# Nanobody edits against a Chloroflexota PemK/MazF family toxin

Target, a type II toxin-antitoxin system PemK/MazF family toxin from Chloroflexota: MRGNLKQQAKSQNGNRSNIGGVREARGNLLVCLSRNSAIPLLTGITIAPLTTRIRDIPSEVVLTPEEDGVPETCVVNTDNIQTIQKENLRGLITELSPVRMKEVMEAVRFSLGFDDFE

Starting nanobody, numbered sequentially rather than by an antibody scheme: QVQLVESGGGLVQPGGSLRLSCAASGSIYRQYRSGWYRQAPGEQRESVASMRGSGITAYADSVKGRFTISRDNAKNTVALQMNSLKPEDTAVYYCHALLLTDKPVTLYWGQGTQVTVSS

Co-folded model of the target and the binder:
């Protein structure tokens, strides 16, 4: 009957929020941006929020239900990157594909002004 | 109202090249994204290449350096140049576009075109 031990609080904190995971925290959806190698070492995780207000700007990446598994068409808003505590993350909604995540990371690069210093 | 029409699939030997094309018909006010997905038998659909309205591209690691996405805005077409083809590139390739028309931002799909890489 070993399967009765589904979760431990410490093992829950060790469950990884893989980069590109879409999760809920405090009623809001977000994309996890922290590199996988850092996630088990840190108490915080860097995220970009999802919003349904689409502005068609380089710092936003549009997600769709059919492609990306989100509940409705929305954007990853990389102009509003935040750090939150990992313990506030809830269940995985979807994982963004590698190509979608490359789009997100290029949008992050834009938002952080990398083009101004190349 | 908007339709995506694909062309250019076929059978090719390993190391060969193909060029896929996707033409959009209808009134398009804005293109947010377009590109290509593929699906092999028994596998999940995967994104291969995308281009955002700004022209910024993204590629799957398995095709980077071999495939090139390009766009001709005058013809409302997007193309995928596929070079150095391998047997693992065998799949149905689907053009897609995320467009603003006279309706809310909507995702459109082509019907798919078969690409087969075999000796």
């Amino acid at each position: 009957m070993r399967g009765n031990l589904k979760q431990q609080a410490k093992s829950q904190n060790g469950n990884r929020s893989n980069i590109g995971g879409v999760r809920e925290a405090r009623g809001n959806l977000l994309v996890c941006l922290s590199r996988n190698s850092a996630i088990p070492l840190l108490t915080g995780i860097t995220i970009a929020p999802l919003t349904t207000r689409i502005r068609d700007i380089p710092s936003e990446v549009v997600l769709t239900p059919e492609e990306d598994g989100v509940p409705e068409t929305c954007v990853v808003n990389t102009d509003n990157i935040q750090t939150i505590q990992k313990e506030n993350l809830r269940g995985l909604i979807t994982e963004l594909s590698p190509v979608r995540m490359k789009e997100v990371m290029e949008a992050v690069r834009f938002s952080l002004g990398f083009d101004d210093f190349e | 109202q908007v339709q995506l029409v694909e062309s250019g699939g076929g059978l090719v030997q390993p190391g060969g090249s193909l060029r896929l094309s996707c033409a959009a018909s209808g009134s398009i006010y804005r293109q947010y994204r377009s590109g290509w997905y593929r699906q092999a038998p028994g596998e999940q659909r995967e994104s291969v290449a995308s281009m955002r309205g700004s022209g910024i591209t993204a590629y799957a690691d398995s095709v980077k350096g071999r495939f090139t996405i390009s766009r001709d805005n005058a013809k409302n077409t997007v193309a995928l140049q596929m070079n150095s083809l391998k047997p693992e590139d065998t799949a149905v390739y689907y053009c897609h576009a995320l467009l603003l028309t006279d309706k809310p931002v909507t995702l459109y799909w082509g019907q798919g075109t078969q690409v087969t890489v075999s000796s």

All structures and effects described here are model predictions, and none has been tested in an experiment.

## CDR3 and the target's E67

The first mutant carried L100R in the binder's CDR3, and its predicted effect on binding was favorable. Neither leucine nor arginine touched the target consistently, so the contacts did not explain the gain. Longer-range attraction to the target's acidic residues was one possibility. This mutant became the parent, the best design so far and the basis for further edits.

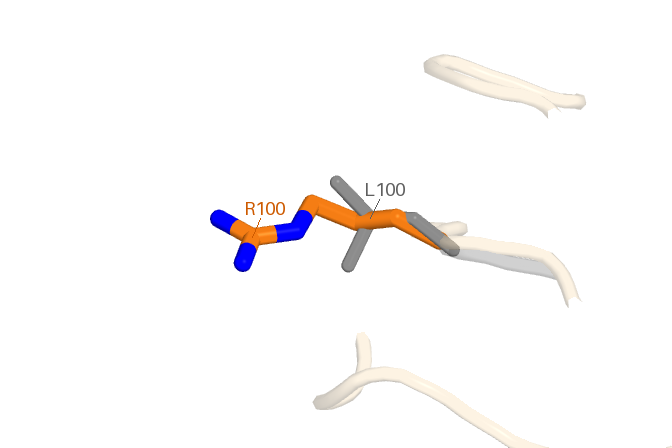
Binder edit L100R, with the old side chain in gray and the new one in orange; target residues, blue in these close-ups, are too distant to be drawn here. Throughout, dashed lines are the polar contacts of just the one model drawn; the discussion ignores those that don't recur across predictions.

All told, the R33D, L98Y mutant was predicted to bind far more weakly than the parent and was discarded. No reliable pose emerged. In the parent, CDR1 residue R33 formed salt bridges with target E67 and E103 and hydrogen-bonded to the target's V62 backbone, while CDR3 residue L98 lay against target V62 and T64. Aspartate among the glutamates was probably repelled, though the bulkier tyrosine may also have fitted poorly.

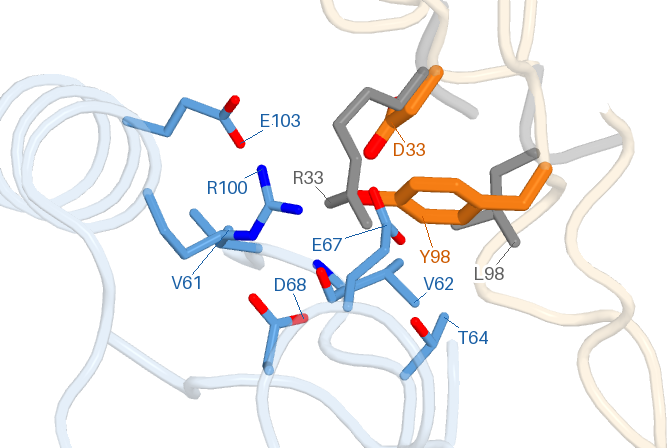
R33D and L98Y overlaid on the parent's pose, with target V62, T64, E67, R100 and E103.

## CDR2 and the helix around target E103

For the R52L, T101V mutant, predicted affinity rose, and it became the parent. In CDR2, R52 had hydrogen-bonded to the backbone of target P58 and E60. Leucine gave up those bonds but still rested against target E103, and binder A58 settled onto target V99. CDR3 position 101 made no stable contact as either residue. A compact nonpolar side chain may have suited position 52, but the two edits could not be credited separately.

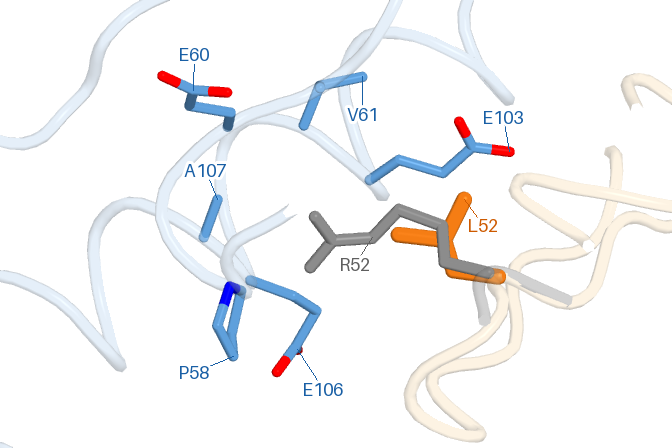
R52L beside target P58, E60, V61 and E103.

The Y32F, L52R mutant was predicted to roughly preserve affinity, and the parent stayed. In CDR1, phenylalanine covered target I54, D56 and V62 just as tyrosine had, suggesting that the ring supplied most of that contact. Arginine regained its backbone hydrogen bonds to target P58 and E60, while binder A58 left target V99. Leucine and arginine thus looked like comparable options at position 52.

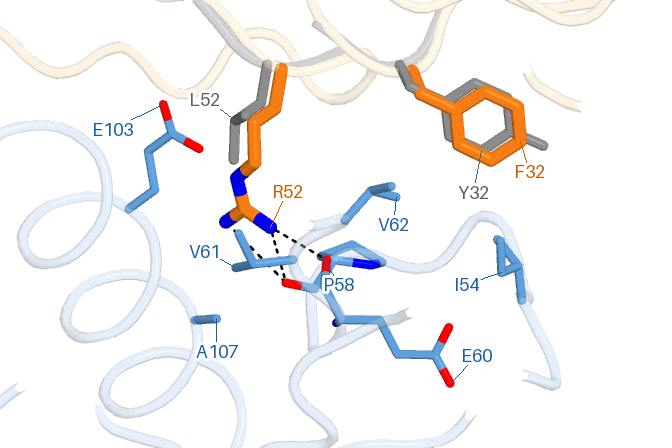
Y32F and L52R with target I54, P58, E60, V62 and E103.

Incorporating R33E and L98V was expected to reduce affinity sharply, so neither was kept. The mutant could not be placed on the target with confidence. Glutamate put a negative charge where binder R33 had paired with target E67 and E103, and valine shortened the side chain that had reached target V62 and T64. Charge repulsion was again a likely cause, though not an isolated one.

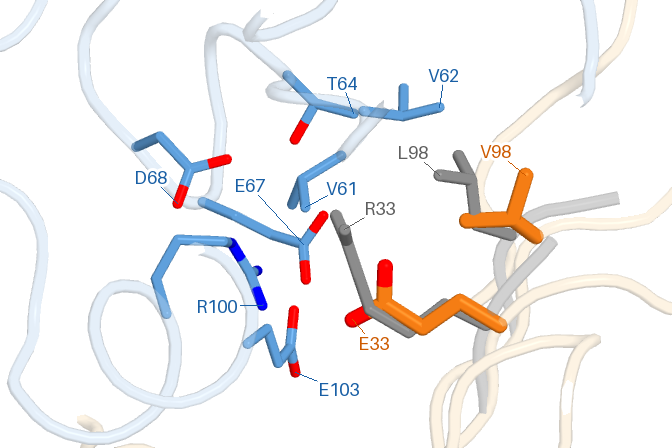
R33E and L98V overlaid on the parent's pose, with target V62, T64, E67 and E103.

Versus the parent, R30S with L52F bound much worse in the model and was dropped. CDR1 residue R30 had formed a salt bridge with target D56, which serine only grazed. Phenylalanine spread onto target K102 as well as E103. Nearby, binder S50 lost its hydrogen bond to target E103, and the backbone bond to target K102 passed from binder Y59 to T57. The large ring seemed to shift CDR2 along the helix, and new CDR1 contacts did not compensate.

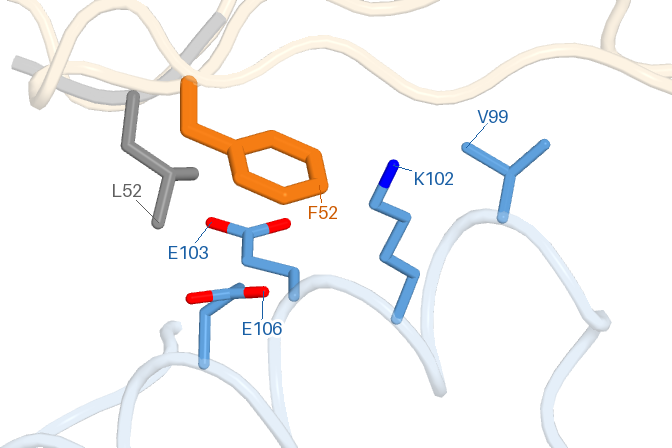
L52F beside target V99, K102, E103 and E106.

Y32F with L52F had an unfavorable predicted effect and was not kept. F32 retained tyrosine's packing, and F52 lay across target V99, K102 and E103. Binder S50 and Y59 again lost their hydrogen bonds, and framework residue Y37 lost its bond to target E67, although new salt bridges appeared elsewhere. Since Y32F had been about neutral alongside R52, the comparison pointed to the ring at position 52, which apparently gained packing at the expense of its neighbors' bonds.

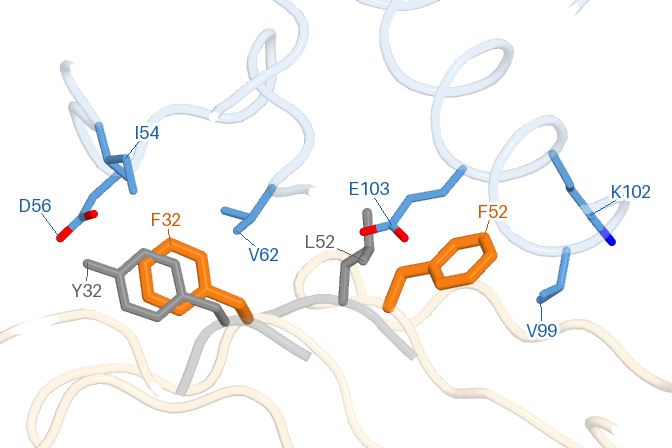
Y32F and L52F with target I54, D56, V62, V99, K102 and E103.

## CDR1 and the target's I54–D56 loop

Overall, the Y32L, L107F mutant was computed to bind more weakly, leaving the parent in place. L32 reached only target D56, giving up I54 and V62, and neighboring binder R33 lost its bond to the target's V62 backbone. In CDR3, F107 lay on target E66 and E67 as leucine had. The visible losses clustered in CDR1, suggesting that leucine could not replace the broad aromatic ring there.

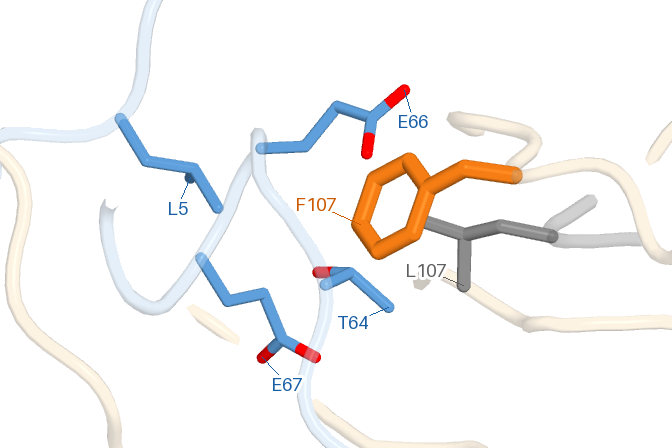
L107F beside target T64, E66 and E67.

For the R33K, Y59P mutant, predicted affinity fell steeply, and both edits were rejected. Lysine kept the salt bridge to target E67 but lost those contacts that arginine had made with target E103 and the V62 backbone. In CDR2, proline preserved the backbone hydrogen bond to target K102, though adjacent binder A58 left target V99. Positive charge alone may not have replaced arginine's forked hydrogen-bonding tip, but proline could also have strained the binder.

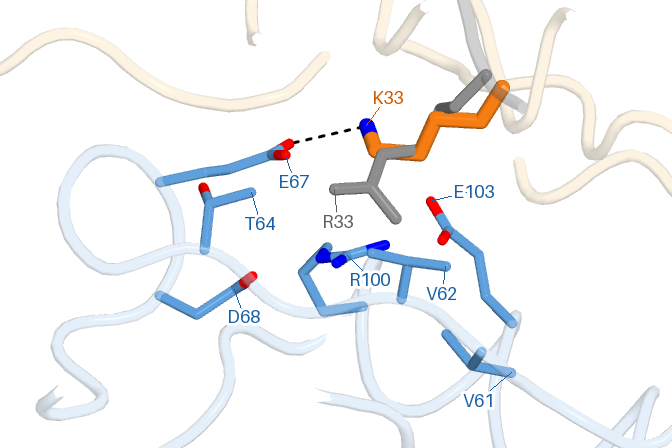
R33K among target V62, E67, R100 and E103.

The Y32G, V105A mutant was predicted to be strongly affinity-lowering and was set aside. Glycine lost all of tyrosine's contacts. Binder R30 also came away from target D56, and binder R33 from the target's V62 backbone. CDR3 position 105 remained marginal, brushing target T73 instead of I54. The ring at position 32 therefore seemed both to cover the target and to hold its CDR1 neighbors in place.

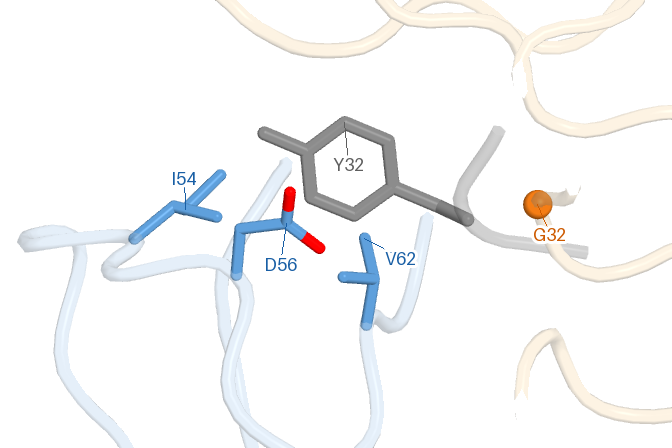
Y32G beside target I54, D56 and V62.

Introducing G53K alone was expected to reduce affinity, and the parent was retained. This CDR2 glycine had made no stable contact, whereas lysine formed a salt bridge with target D56, and binder R33 gained one with target D68. These additions did not account for the decline. The loop may have preferred glycine's backbone freedom, or an exposed salt bridge may have been worth little.

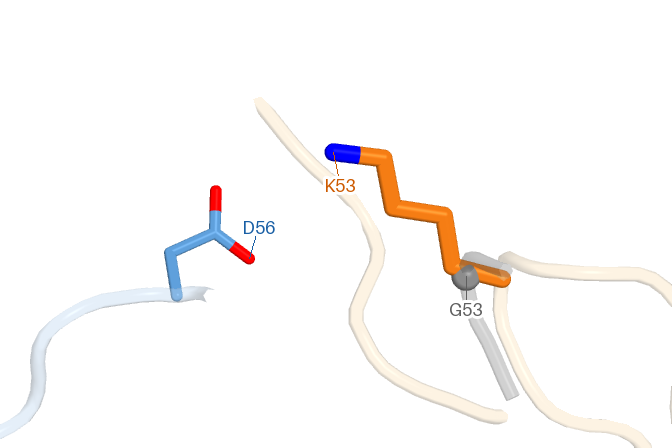
G53K beside target D56.

Against the parent, Y59Q with V105W was modelled as binding far worse and was discarded. Q59 lost the backbone hydrogen bond to target K102 and only skimmed the helix. W105 made fuller contact with target I54 and D56 than valine had, but binder Y32 and R30 lost their packing on those residues. Tryptophan may have crowded out CDR1. Binder K64 also came near the like charge of target K102.

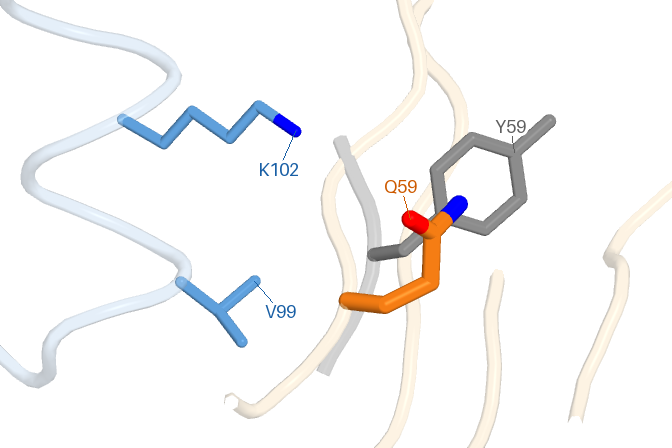
Y59Q beside target V99 and K102.

## The target's T64–E66 patch and the CDR2 edge

The CDR3 pair D102R and L107H had a favorable predicted effect, and this mutant became the parent. Binder position 102 made no stable contact before or after, so any benefit from its charge reversal was presumably indirect. L107 had lain against target E66 and E67. Histidine instead packed against target T64 and E66 and hydrogen-bonded to T64, a plausible match for this polar patch.

The rest of the interface adjusted too. Binder Y32 gained a hydrogen bond to target D56, and binder I56 reached target A107. Binder R33 leaned onto target E103 and released E67 and the V62 backbone, while binder A58 lost its packing on target V99. Neither edit was tried alone.

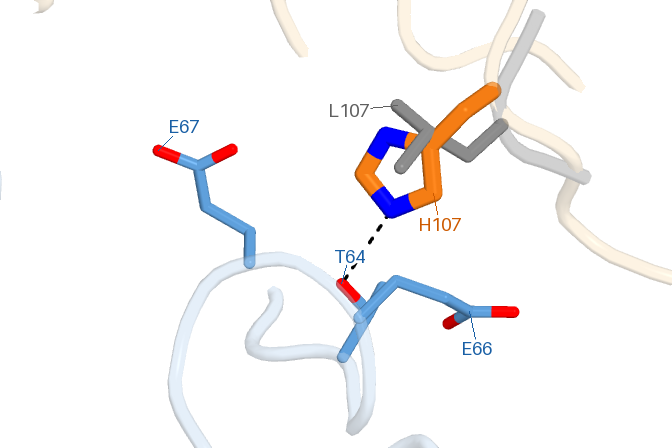
L107H beside target T64, E66 and E67.

Taken together, Q31A and G53K were predicted to bind about as well as the parent, which was kept. CDR1 position 31 had no stable contact either way, and K53 again paired with target D56. Binder R33 regained the target's V62 backbone, but binder R30 lost its packing on D56 and Y32 its hydrogen bond to it. Lysine's milder outcome here could have reflected Q31A or the changed parent.

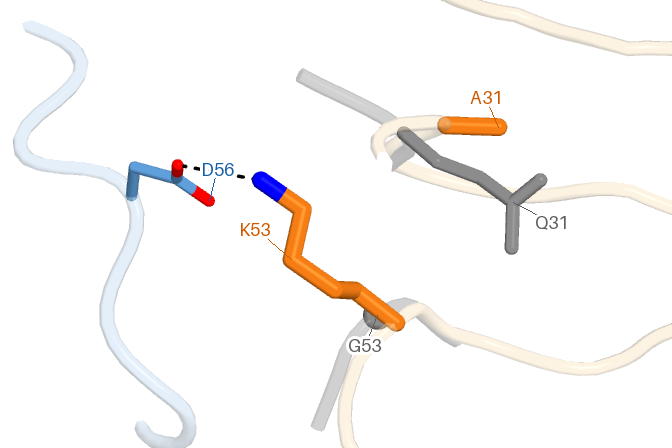
G53K and Q31A with target D56.

For the T57H, A58R mutant, computed affinity dropped sharply, and it was not carried forward. No dependable pose was found. Both CDR2 residues had only brushed the target helix, T57 at E106 and A58 at V99, K102 and E103. There may have been too little room for larger side chains, and arginine would also have sat near the positive charge of target K102.

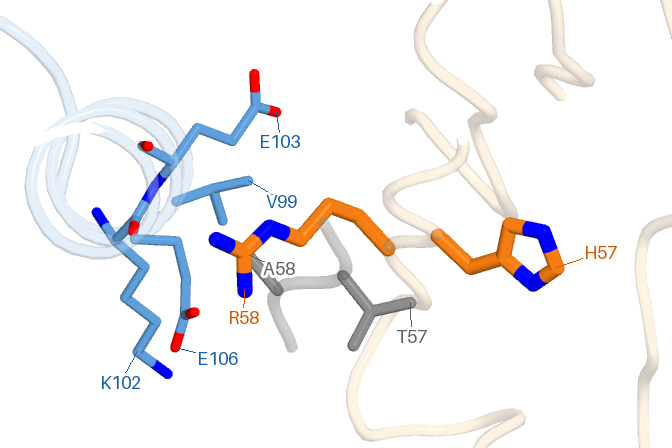
A58R and T57H beside target V99, K102, E103 and E106.

The S54G, H107D mutant was predicted to lower affinity substantially and was rejected. Glycine removed the packing of CDR2 residue S54 on target P58. Aspartate kept histidine's hydrogen bond to target T64 but brought negative charge close to target E66 and E67. That repulsion, the lost packing or both probably outweighed the contact that framework residue W109 made with target E66.

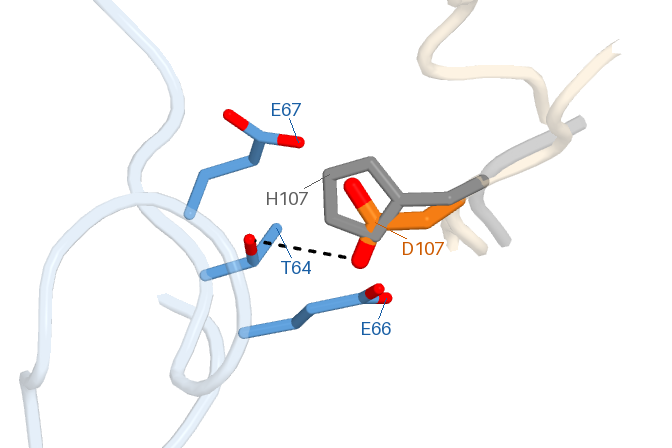
H107D beside target T64, E66 and E67.

Combining R33L and S54G was expected to weaken binding greatly, so the parent stood. The mutant had no well-defined pose. Leucine could not form arginine's salt bridge with target E103, and glycine had no side chain to rest on target P58. Removing the like-charge pairing of binder R33 with target R100 evidently did not make up for the changes.

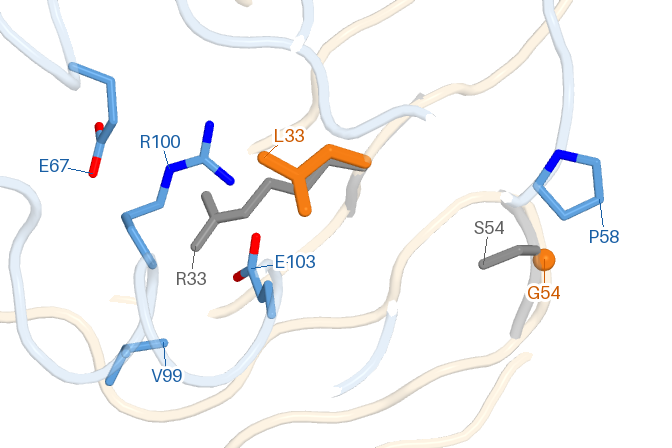
R33L and S54G overlaid on the parent's pose, with target P58, E67, R100 and E103.

Relative to the parent, S54Q with L98V bound worse in the prediction and was not kept. Glutamine stayed on target P58 and added hydrogen bonds to the backbone of P58 and E60. Valine lost leucine's packing on target V62 and T64, and binder Y37 no longer packed on target E67. Despite a few gains elsewhere, shortening residue 98 was the likelier cause.

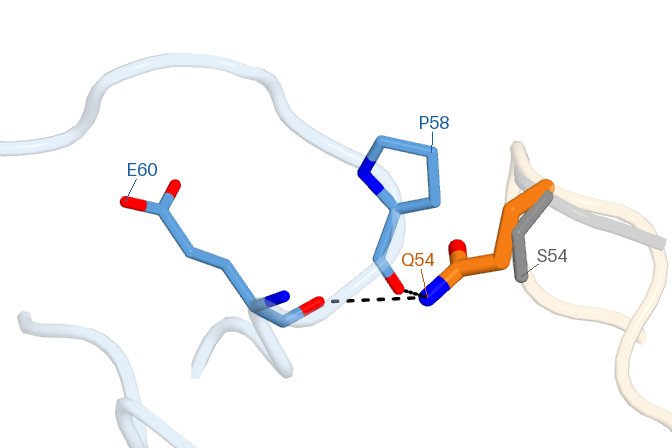
S54Q beside target P58 and E60.

## The interface as a whole

The best design carried R52L, L100R, T101V, D102R and L107H. It had a confidently modelled interface and was predicted to bind far better than the starting nanobody.

Final sequence: QVQLVESGGGLVQPGGSLRLSCAASGSIYRQYRSGWYRQAPGEQRESVASMLGSGITAYADSVKGRFTISRDNAKNTVALQMNSLKPEDTAVYYCHALLRVRKPVTHYWGQGTQVTVSS

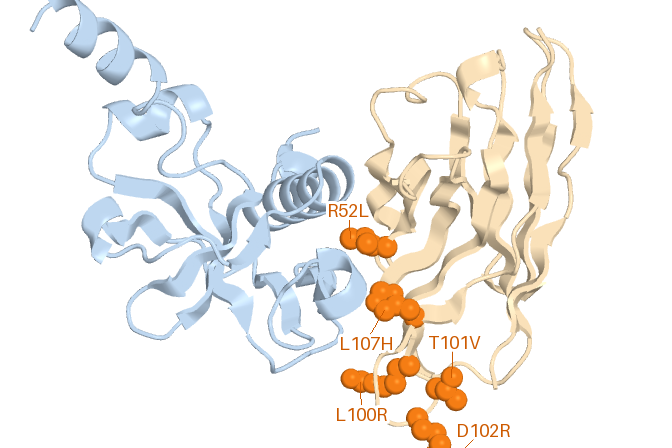
The final complex, with the target in pale blue, the binder in pale orange and the side chains that differ from the start as orange spheres.

The predictions favored arginine at binder position 33, facing the target's glutamates. Every mutant that replaced it fared far worse, although each carried a second edit. They also favored an aromatic ring at 32 over target I54, D56 and V62, with binder R30 beside D56, and leucine at 98 on target V62 and T64. At 107, histidine offered a hydrogen bond to target T64 without adding negative charge near E66 and E67.

Along the target's V99–A107 helix, the preferred binder had leucine or arginine at 52, small residues at 57 and 58, and hydrogen bonds from S50 and the Y59 backbone. Binder S54 and I56 supplied packing. Framework residues Y37, S47 and D61, never edited, met target E67, V99 and K102 respectively. Arginines at binder 100 and 102 accompanied gains without stable contacts, hinting at a preference for a more positive CDR3.

The predictions argued for avoiding acidic residues at binder 33 and 107, phenylalanine at 52, bulk at 57, 58 and 105, and smaller side chains at 32, 54 and 98, though most of this evidence came from paired edits. Extra contacts were generally not favored when they displaced those already holding the interface together.